# Mutating a minibinder against a Methanobrevibacter phage-related protein

The target was a phage-related protein from Methanobrevibacter, or possibly one domain of it.

Target sequence: MVELDREELYRQLEEMENDLRLYPIEEGLEDDIIDYINGKELSDNEKWDLENRLEDFFYGAKLKCRKPTYYFTDGFEFYVTEIYIDFRILEHVRKSFPKFNQLSVSSEIEQGFSTLSVKLTL

Starting binder sequence: SSWRIDHTIRKGRWEVVVTLTQDDDGNFVVEIVARRGDEVITETIIDDDEREVLDEAQDVVLDILAQ

Co-folded model of the target and the binder:
């Protein structure tokens, strides 16, 4: 099939919207990420904990994060495997990290698969 | 000074770039630029309701990606 199945897309979008309200960001997570980006030293266990807390948020937001999280001097990036990404999910992510000024997403859509790179920067 | 969302979507021969910002008046501004070979489609959507502008942008992108 060479084109998107619009009926399935809209069904998926409605399911995702209905679920988004259930998974607010954990209190303190944004600040802990910013502290780490700004150079706070973390043990291996603390880094692992930070990554798990991020994965829990994205999993709750219906973004199945199966790629490592990368931290930069002004942000972080993660990878997601999804069929589609809904702009309302992007809105939820942006609103959950209000101290980050930019959300950049690159999506590749093949039949039956999509791959997303998501980057948030300060 | 305000937040920004950039979303690049590639499907088949389409490349669609969607940019969401908020202007100084509080309006949400979406720019859509889609390219397929020599074809270029541009759309601008402005609304003071974020939900409405995103819904319309999603419809436009899906229409483009369908053809």
């Amino acid at each position: 099939m060479v084109e998107l199945d619009r009926e399935e897309l809209y069904r998926q979008l409605e399911e995702m919207e209905n679920d988004l309200r259930l998974y607010p960001i954990e209190e303190g997570l944004e600040d802990d990420i910013i502290d780490y980006i700004n150079g706070k030293e973390l043990s291996d266990n603390e880094k692992w904990d930070l990554e798990n807390r991020l994965e829990d948020f994205f999993y709750g937001a219906k973004l199945k994060c199966r790629k490592p999280t990368y931290y930069f001097t002004d942000g972080f990036e993660f990878y997601v495997t999804e069929i589609y990404i809904d702009f309302r999910i992007l809105e939820h992510v942006r609103k959950s990290f209000p101290k980050f000024n930019q959300l950049s997403v690159s999506s590749e859509i093949e039949q039956g698969f999509s791959t997303l790179s998501v980057k948030l920067t300060l | 000074s305000s937040w920004r969302i950039d979303h690049t979507i590639r499907k088949g021969r389409w490349e669609v770039v969607v940019t969401l910002t908020q202007d100084d008046d509080g309006n949400f501004v979406v720019e859509i630029v889609a390219r397929r070979g020599d074809e270029v489609i541009t759309e601008t959507i402005i609304d003071d309701d974020e939900r409405e502008v995103l819904d319309e942008a999603q419809d436009v992108v899906l229409d483009i990606l369908a053809q």

Every structure and binding outcome described here was predicted by computer, and none was measured.

## The binder's first strand, leading loop and helix

The first mutant combined K11G and R51F. In the starting binder, which served as the initial working design, K11 on the first strand lay against target L4 and I109, while R51 on the helix formed a salt bridge with target E17 close to the like-charged target R88. The pair was predicted to be very harmful. G11 only grazed target I109, F51 rested on target R88, and binder R4 and E50 lost bonds to target N101 and R94, respectively. A more flexible strand or the missing charge could have been responsible.

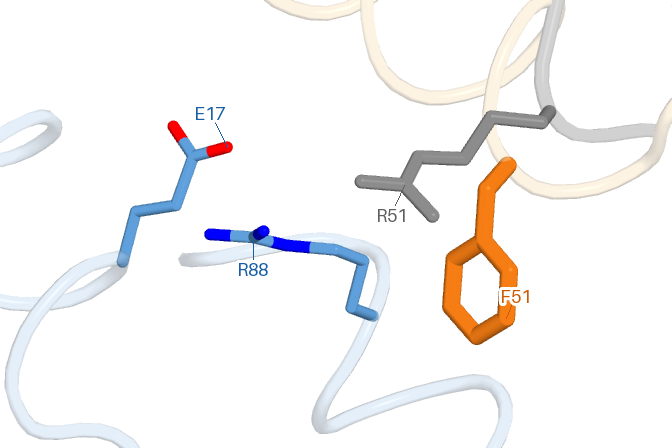
Binder R51F beside target E17 and R88, with the old side chain in gray, the new one in orange and target residues in blue. In every panel, a dashed line is a polar contact in that particular model; the description keeps to bonds found in a majority of the models.

Next, W3Y changed the binder's leading loop, where tryptophan leaned on target R94 and N101. This mutation was predicted to be harmful. Tyrosine made only glancing contact with target R94, P98 and N101, suggesting that its smaller ring covered this surface less well.

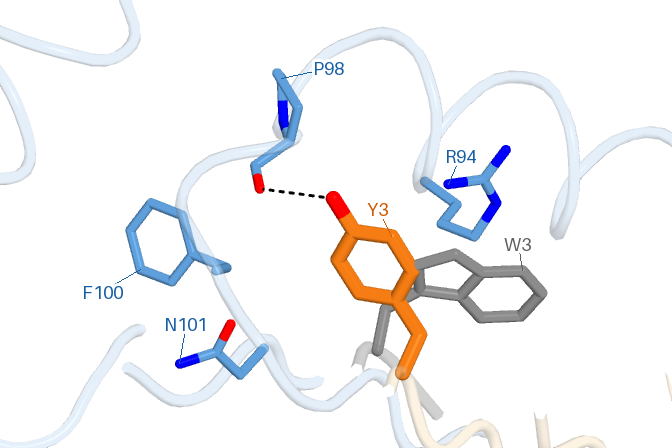
Binder W3Y with target R94, P98, F100 and N101.

D6S and D55L removed two of the binder's negative charges. D6 had hydrogen-bonded to target Q102 and paired its backbone with target L103 and V105, while D55 on the helix had formed a salt bridge with target R88. Together they were predicted to be highly harmful. The mutant could not be placed reliably on the target, leaving no contacts to show which mutation mattered.

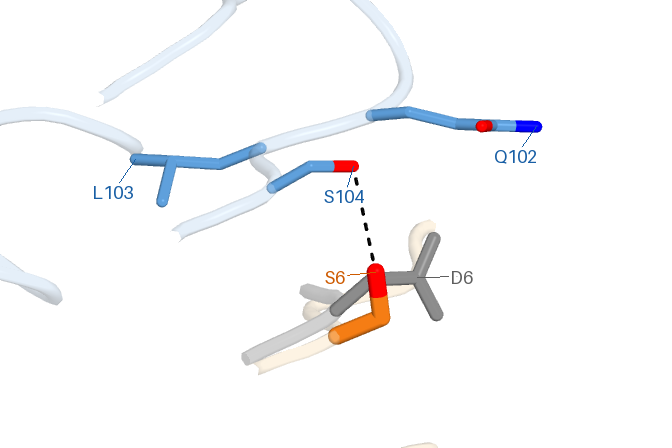
Binder D6S near target Q102, L103 and S104.

T8Y put a large ring on a strand position whose backbone bonded to target V105 and S107. It was predicted to be harmless but brought no clear gain, so it was not kept. The backbone bonds survived, although binder R10 lost its hydrogen bond to target S106. Position 8 probably contributed mainly through its backbone, leaving some freedom in the side chain.

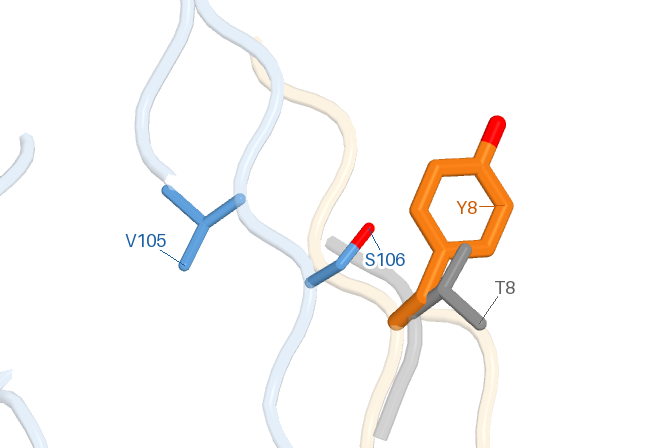
Binder T8Y alongside target V105 and S106.

On the binder's helix, R51K altered the salt-bridge partner of target E17, and L65Y enlarged a residue that only brushed target L4. The prediction was that this combination was severely harmful. No dependable bound arrangement emerged, so the cause remained unclear. Lysine preserves arginine's charge but has a different reach and hydrogen-bonding geometry, so even the conservative mutation could not be excused.

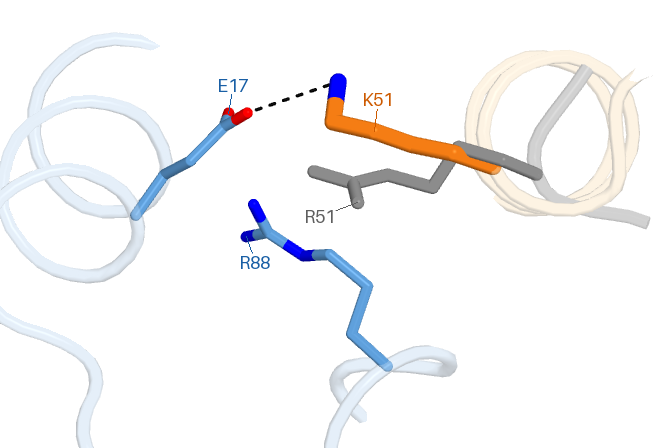
Binder R51K with target E17 and R88.

E50P replaced a helix glutamate that sat against the like-charged target E91 and formed salt bridges with target R94 and K95. It was predicted to be very harmful, and the binder's position on the target became uncertain. Proline carries no charge and restricts the backbone, so it may have both removed an attraction and disturbed the helix.

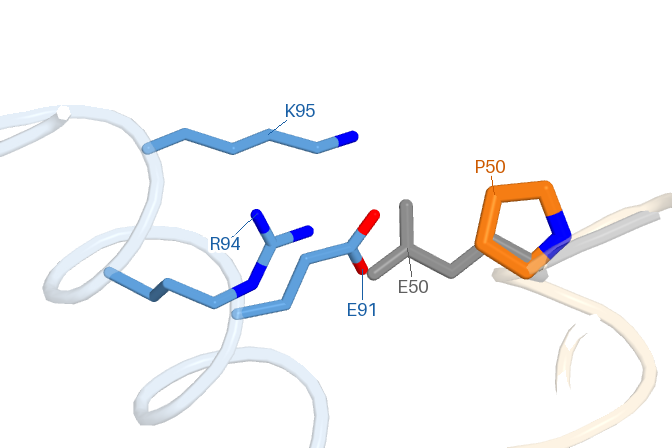
Binder E50P, overlaid on the earlier design's pose, with target E91, R94 and K95.

## Along the paired strands

D6Y and K11D changed the binder residues that had hydrogen-bonded to target Q102 and touched target L4 and I109, respectively. This mutant was predicted to be strongly harmful. Y6 kept the backbone pairing without the Q102 bond, and D11 still touched I109. Between them, binder H7 lost its bond to target S107, and binder I9 came away from target F87 and I109. The strand may have settled differently, though neither mutation could be singled out.

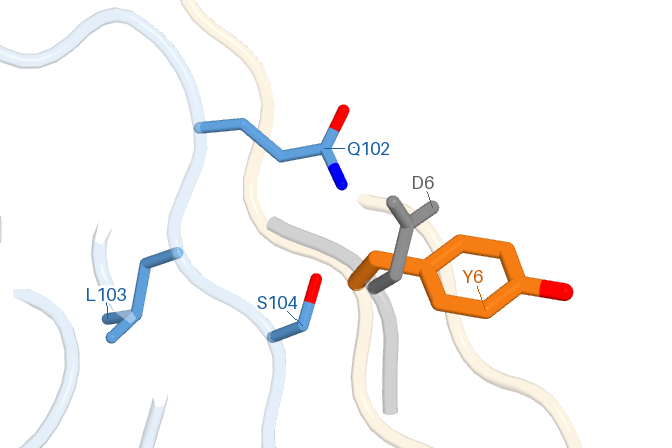
Binder D6Y beside target Q102, L103 and S104.

I5V and D6T altered adjacent strand residues. Binder I5 had nestled against target L90, R94 and L103, while D6 had bonded to target Q102 and the backbone of target L103 and V105. The pair was predicted to be helpful, and both mutations entered the working design. V5 no longer reached L90 and T6 lacked the Q102 bond, while their other contacts remained, so the contacts did not explain the gain. One possibility is that threonine, which generally suits strands better than aspartate, steadied the pairing, but its effect was not separated from valine's.

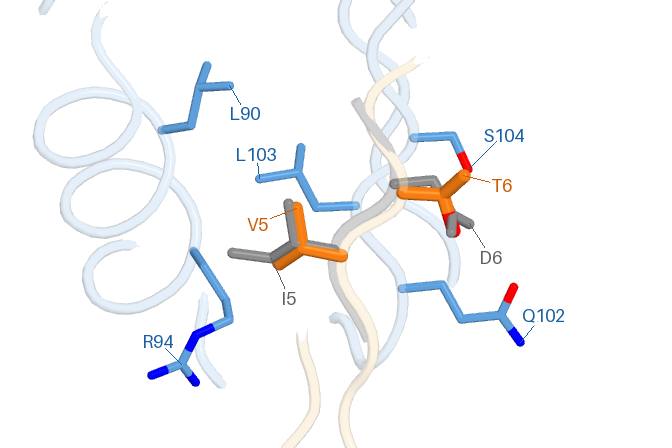
Binder I5V and D6T with target L90, R94, Q102, L103 and S104.

## Around the target helix from F87 to K95

W3F and A57E were made together on this new working design. Binder W3 had covered target R94 and N101, and A57 had touched target F87. The result was predicted to be very harmful. F3 retained only R94, E57 still met F87, and binder I9 lost contact with target I85 and F87. Both a smaller loop ring and a charge beside a hydrophobic side chain were plausible costs.

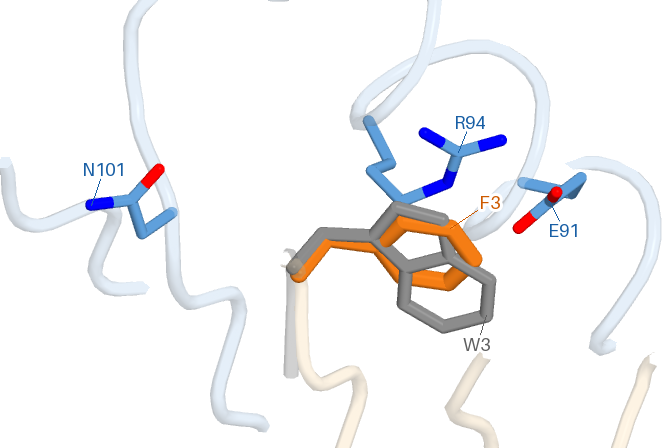
Binder W3F near target E91, R94 and N101.

L20F enlarged a residue on the binder's second strand that had no consistent contact with the target. Predicted to be harmless, with essentially no change overall, it was left out of the working design. F20 reached target E91 and binder K11 gained a salt bridge with target E3, while binder L62 lost target L9. Such shifts may have offset one another, or simply mattered little.

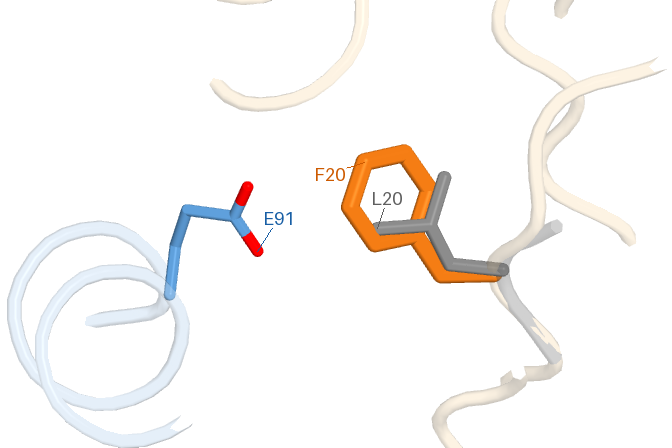
Binder L20F next to target E91.

Q58F replaced a helix glutamine that lay against target Y10 and F87 and hydrogen-bonded to the backbone of target I85 and F87. The swap was predicted to be highly harmful. F58 touched target Y10, L13, Y84 and D86, but its ring could not supply those hydrogen bonds, and binder R10 also lost a salt bridge with target E108. Broader packing apparently did not compensate for depriving the target's backbone of a polar partner.

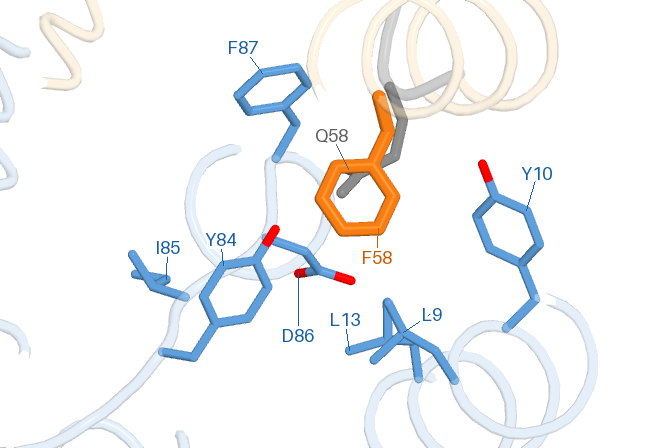
Binder Q58F among target L9, Y10, L13, Y84, I85, D86 and F87.

H7Y changed the middle of the binder's first strand, where histidine touched target F87, L90 and V105 and hydrogen-bonded to target S107. This mutation was predicted to be helpful and joined I5V and D6T in the working design. Tyrosine kept those interactions, extended to target Y84 and I85, and hydrogen-bonded to the I85 backbone. Binder Q58 gained bonds to target Y84 and D86, although binder I9 gave up target I85, F87 and I109. The likely advantage was a longer ring that could lie along a hydrophobic patch and deliver a hydroxyl to the backbone beyond it.

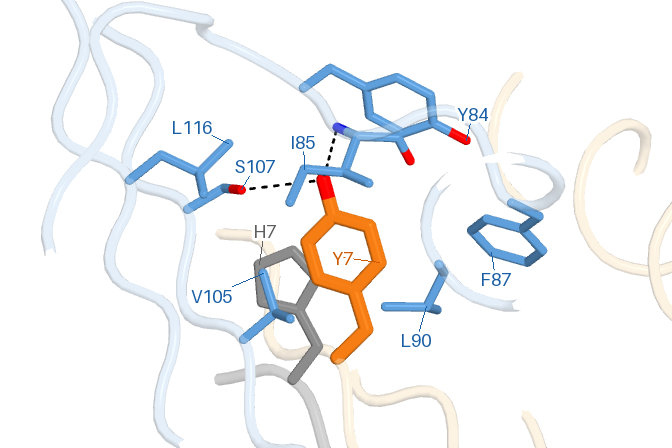
Binder H7Y with target Y84, I85, F87, L90, V105, S107 and L116.

I9N and A57M followed. By then, binder I9 rested on target Y84, and A57 still touched target F87. In combination they were predicted to be severely harmful, and no trustworthy complex was obtained. Asparagine may have weakened the strand, or methionine may have crowded F87, but there were no contacts to test either idea.

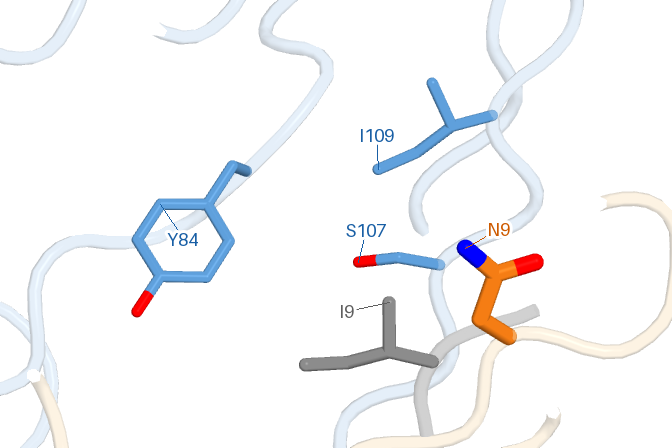
Binder I9N, overlaid on the earlier design's pose, with target Y84, S107 and I109.

The next mutant paired V5I, restoring isoleucine beside target R94 and L103, with Y7E, replacing the ring that spanned target Y84, I85, F87, L90 and V105. It was predicted to be very harmful. I5 regained L90, but E7 lost the packing on Y84 and I85 and the hydrogen bonds to target I85 and S107. A charge in this hydrophobic patch seemed the likelier problem, although the mutations were not tested separately.

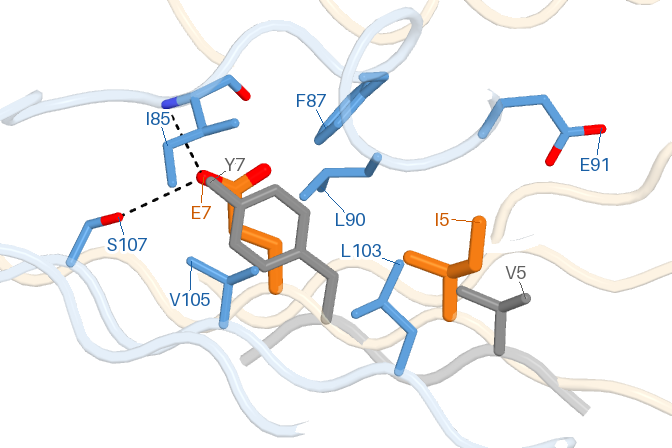
Binder V5I and Y7E with target I85, F87, L90, E91, L103, V105 and S107.

E50T exchanged the binder glutamate that bridged to target R94 and K95 for a short, neutral side chain. The change was predicted to be strongly harmful. T50 made neither salt bridge and scarcely reached target E91, and a bridge gained between binder D55 and target R88 did not compensate. Taken with E50P, this suggested that attraction to the target's basic pair outweighed any repulsion from E91.

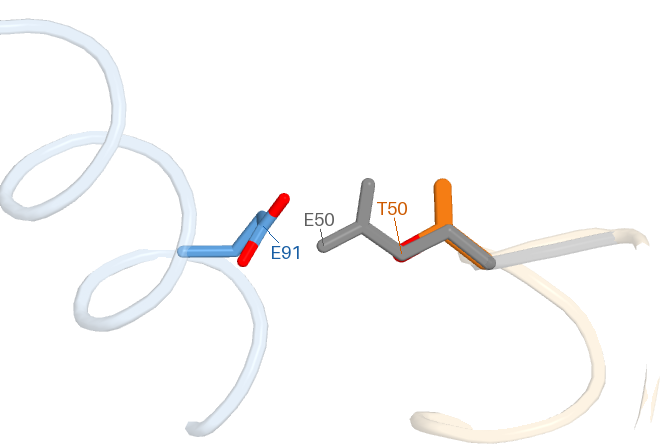
Binder E50T near target E91, with the old binder overlaid on the new pose.

Y7L substituted an aliphatic side chain for the tyrosine that packed around target F87 and hydrogen-bonded to target I85 and S107. Leucine was predicted to be very harmful here. It still touched target F87, L90 and V105 but lost the hydrogen bonds and the reach to target Y84 and I85, while binder Q58 lost its bonds to target Y84 and D86. Hydrophobicity alone therefore seemed insufficient, and all the residues tried here pointed toward a ring with a polar group.

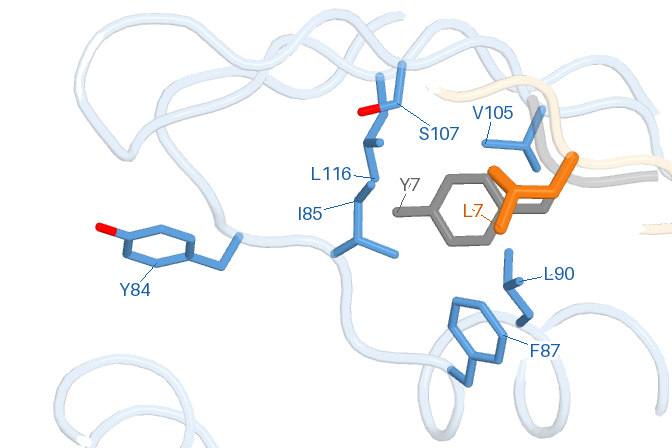
Binder Y7L among target Y84, I85, F87, L90, V105, S107 and L116.

## The loop beside target R94 and N101

W3Q put a flexible polar side chain where binder W3 had lain on target R94 and N101. It was predicted to be highly harmful. Q3 still touched R94 and hydrogen-bonded both to it and to the backbone of target F97 and F100. However, binder S1 lost its bond to target N101, and binder Y7 lost its contact with target Y84 and its bond to target I85. The new hydrogen bonds probably could not replace the broad indole surface, and the binder may have shifted.

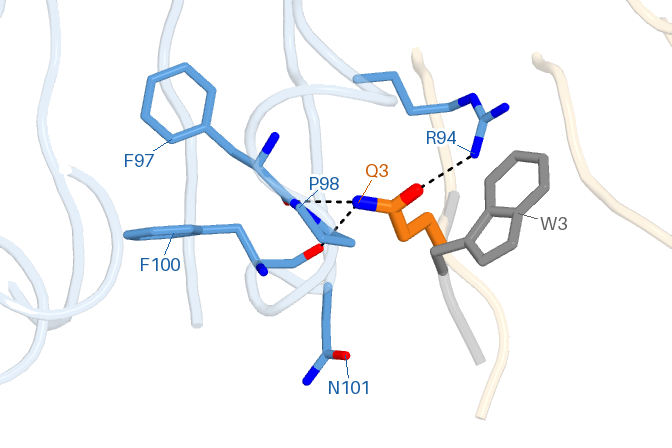
Binder W3Q with target R94, F97, P98, F100 and N101.

W3Y was then combined with A57F, changing the loop residue on target R94 and N101 and the small helix residue on target F87. This pairing was predicted to be very harmful, and the mutant had no reliable placement on the target. W3Y alone had been less damaging, hinting that bulk at position 57 added to the cost, although that comparison came from an earlier working design.

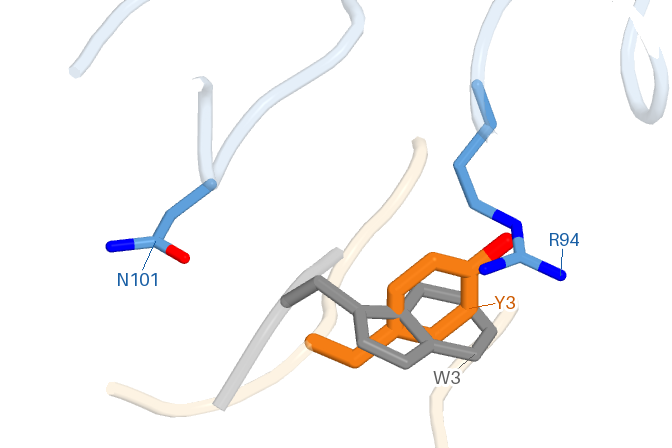
Binder W3Y, overlaid on the earlier design's pose, with target R94 and N101.

## The whole interface

The best design carried I5V, D6T and H7Y. It was predicted to be far better than the starting binder, and its interface was modelled with confidence.

Final binder sequence: SSWRVTYTIRKGRWEVVVTLTQDDDGNFVVEIVARRGDEVITETIIDDDEREVLDEAQDVVLDILAQ

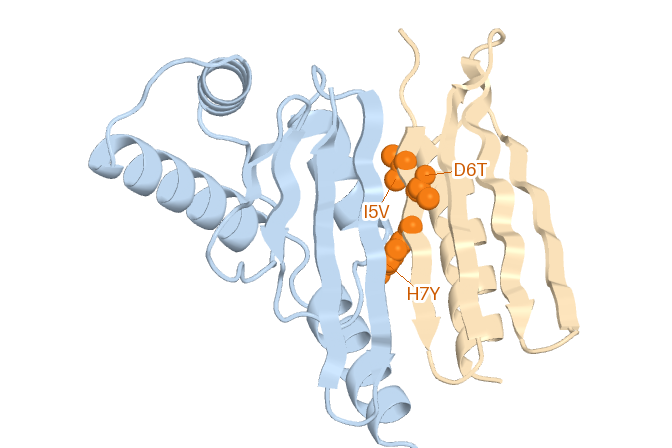
The final complex, with the target in pale blue, the binder in pale orange and the side chains changed by I5V, D6T and H7Y as orange spheres.

The predictions favored a binder strand whose residues 4, 6, 8 and 10 paired through their backbone with the target from N101 to I109. Valine at binder position 5 and threonine at 6 were favored as a pair, and position 8 accepted either threonine or tyrosine. Position 7 did best with tyrosine, which combined packing around target F87 with hydrogen bonds to target I85 and S107.

Outside that strand, the predictions favored tryptophan at binder position 3 against target R94 and N101, glutamate at 50 facing target R94 and K95, and a hydrogen-bonding glutamine at 58 beside target Y84, D86 and F87. Binder V18, L54 and A57 completed the nonpolar surroundings of target F87. Keeping position 57 small looked prudent, although larger residues were only tried alongside other mutations.

The predictions argued against shrinking the binder's ring at position 3, removing the charge at 50, and trading the hydrogen bonds at 7 or 58 for purely hydrophobic contact.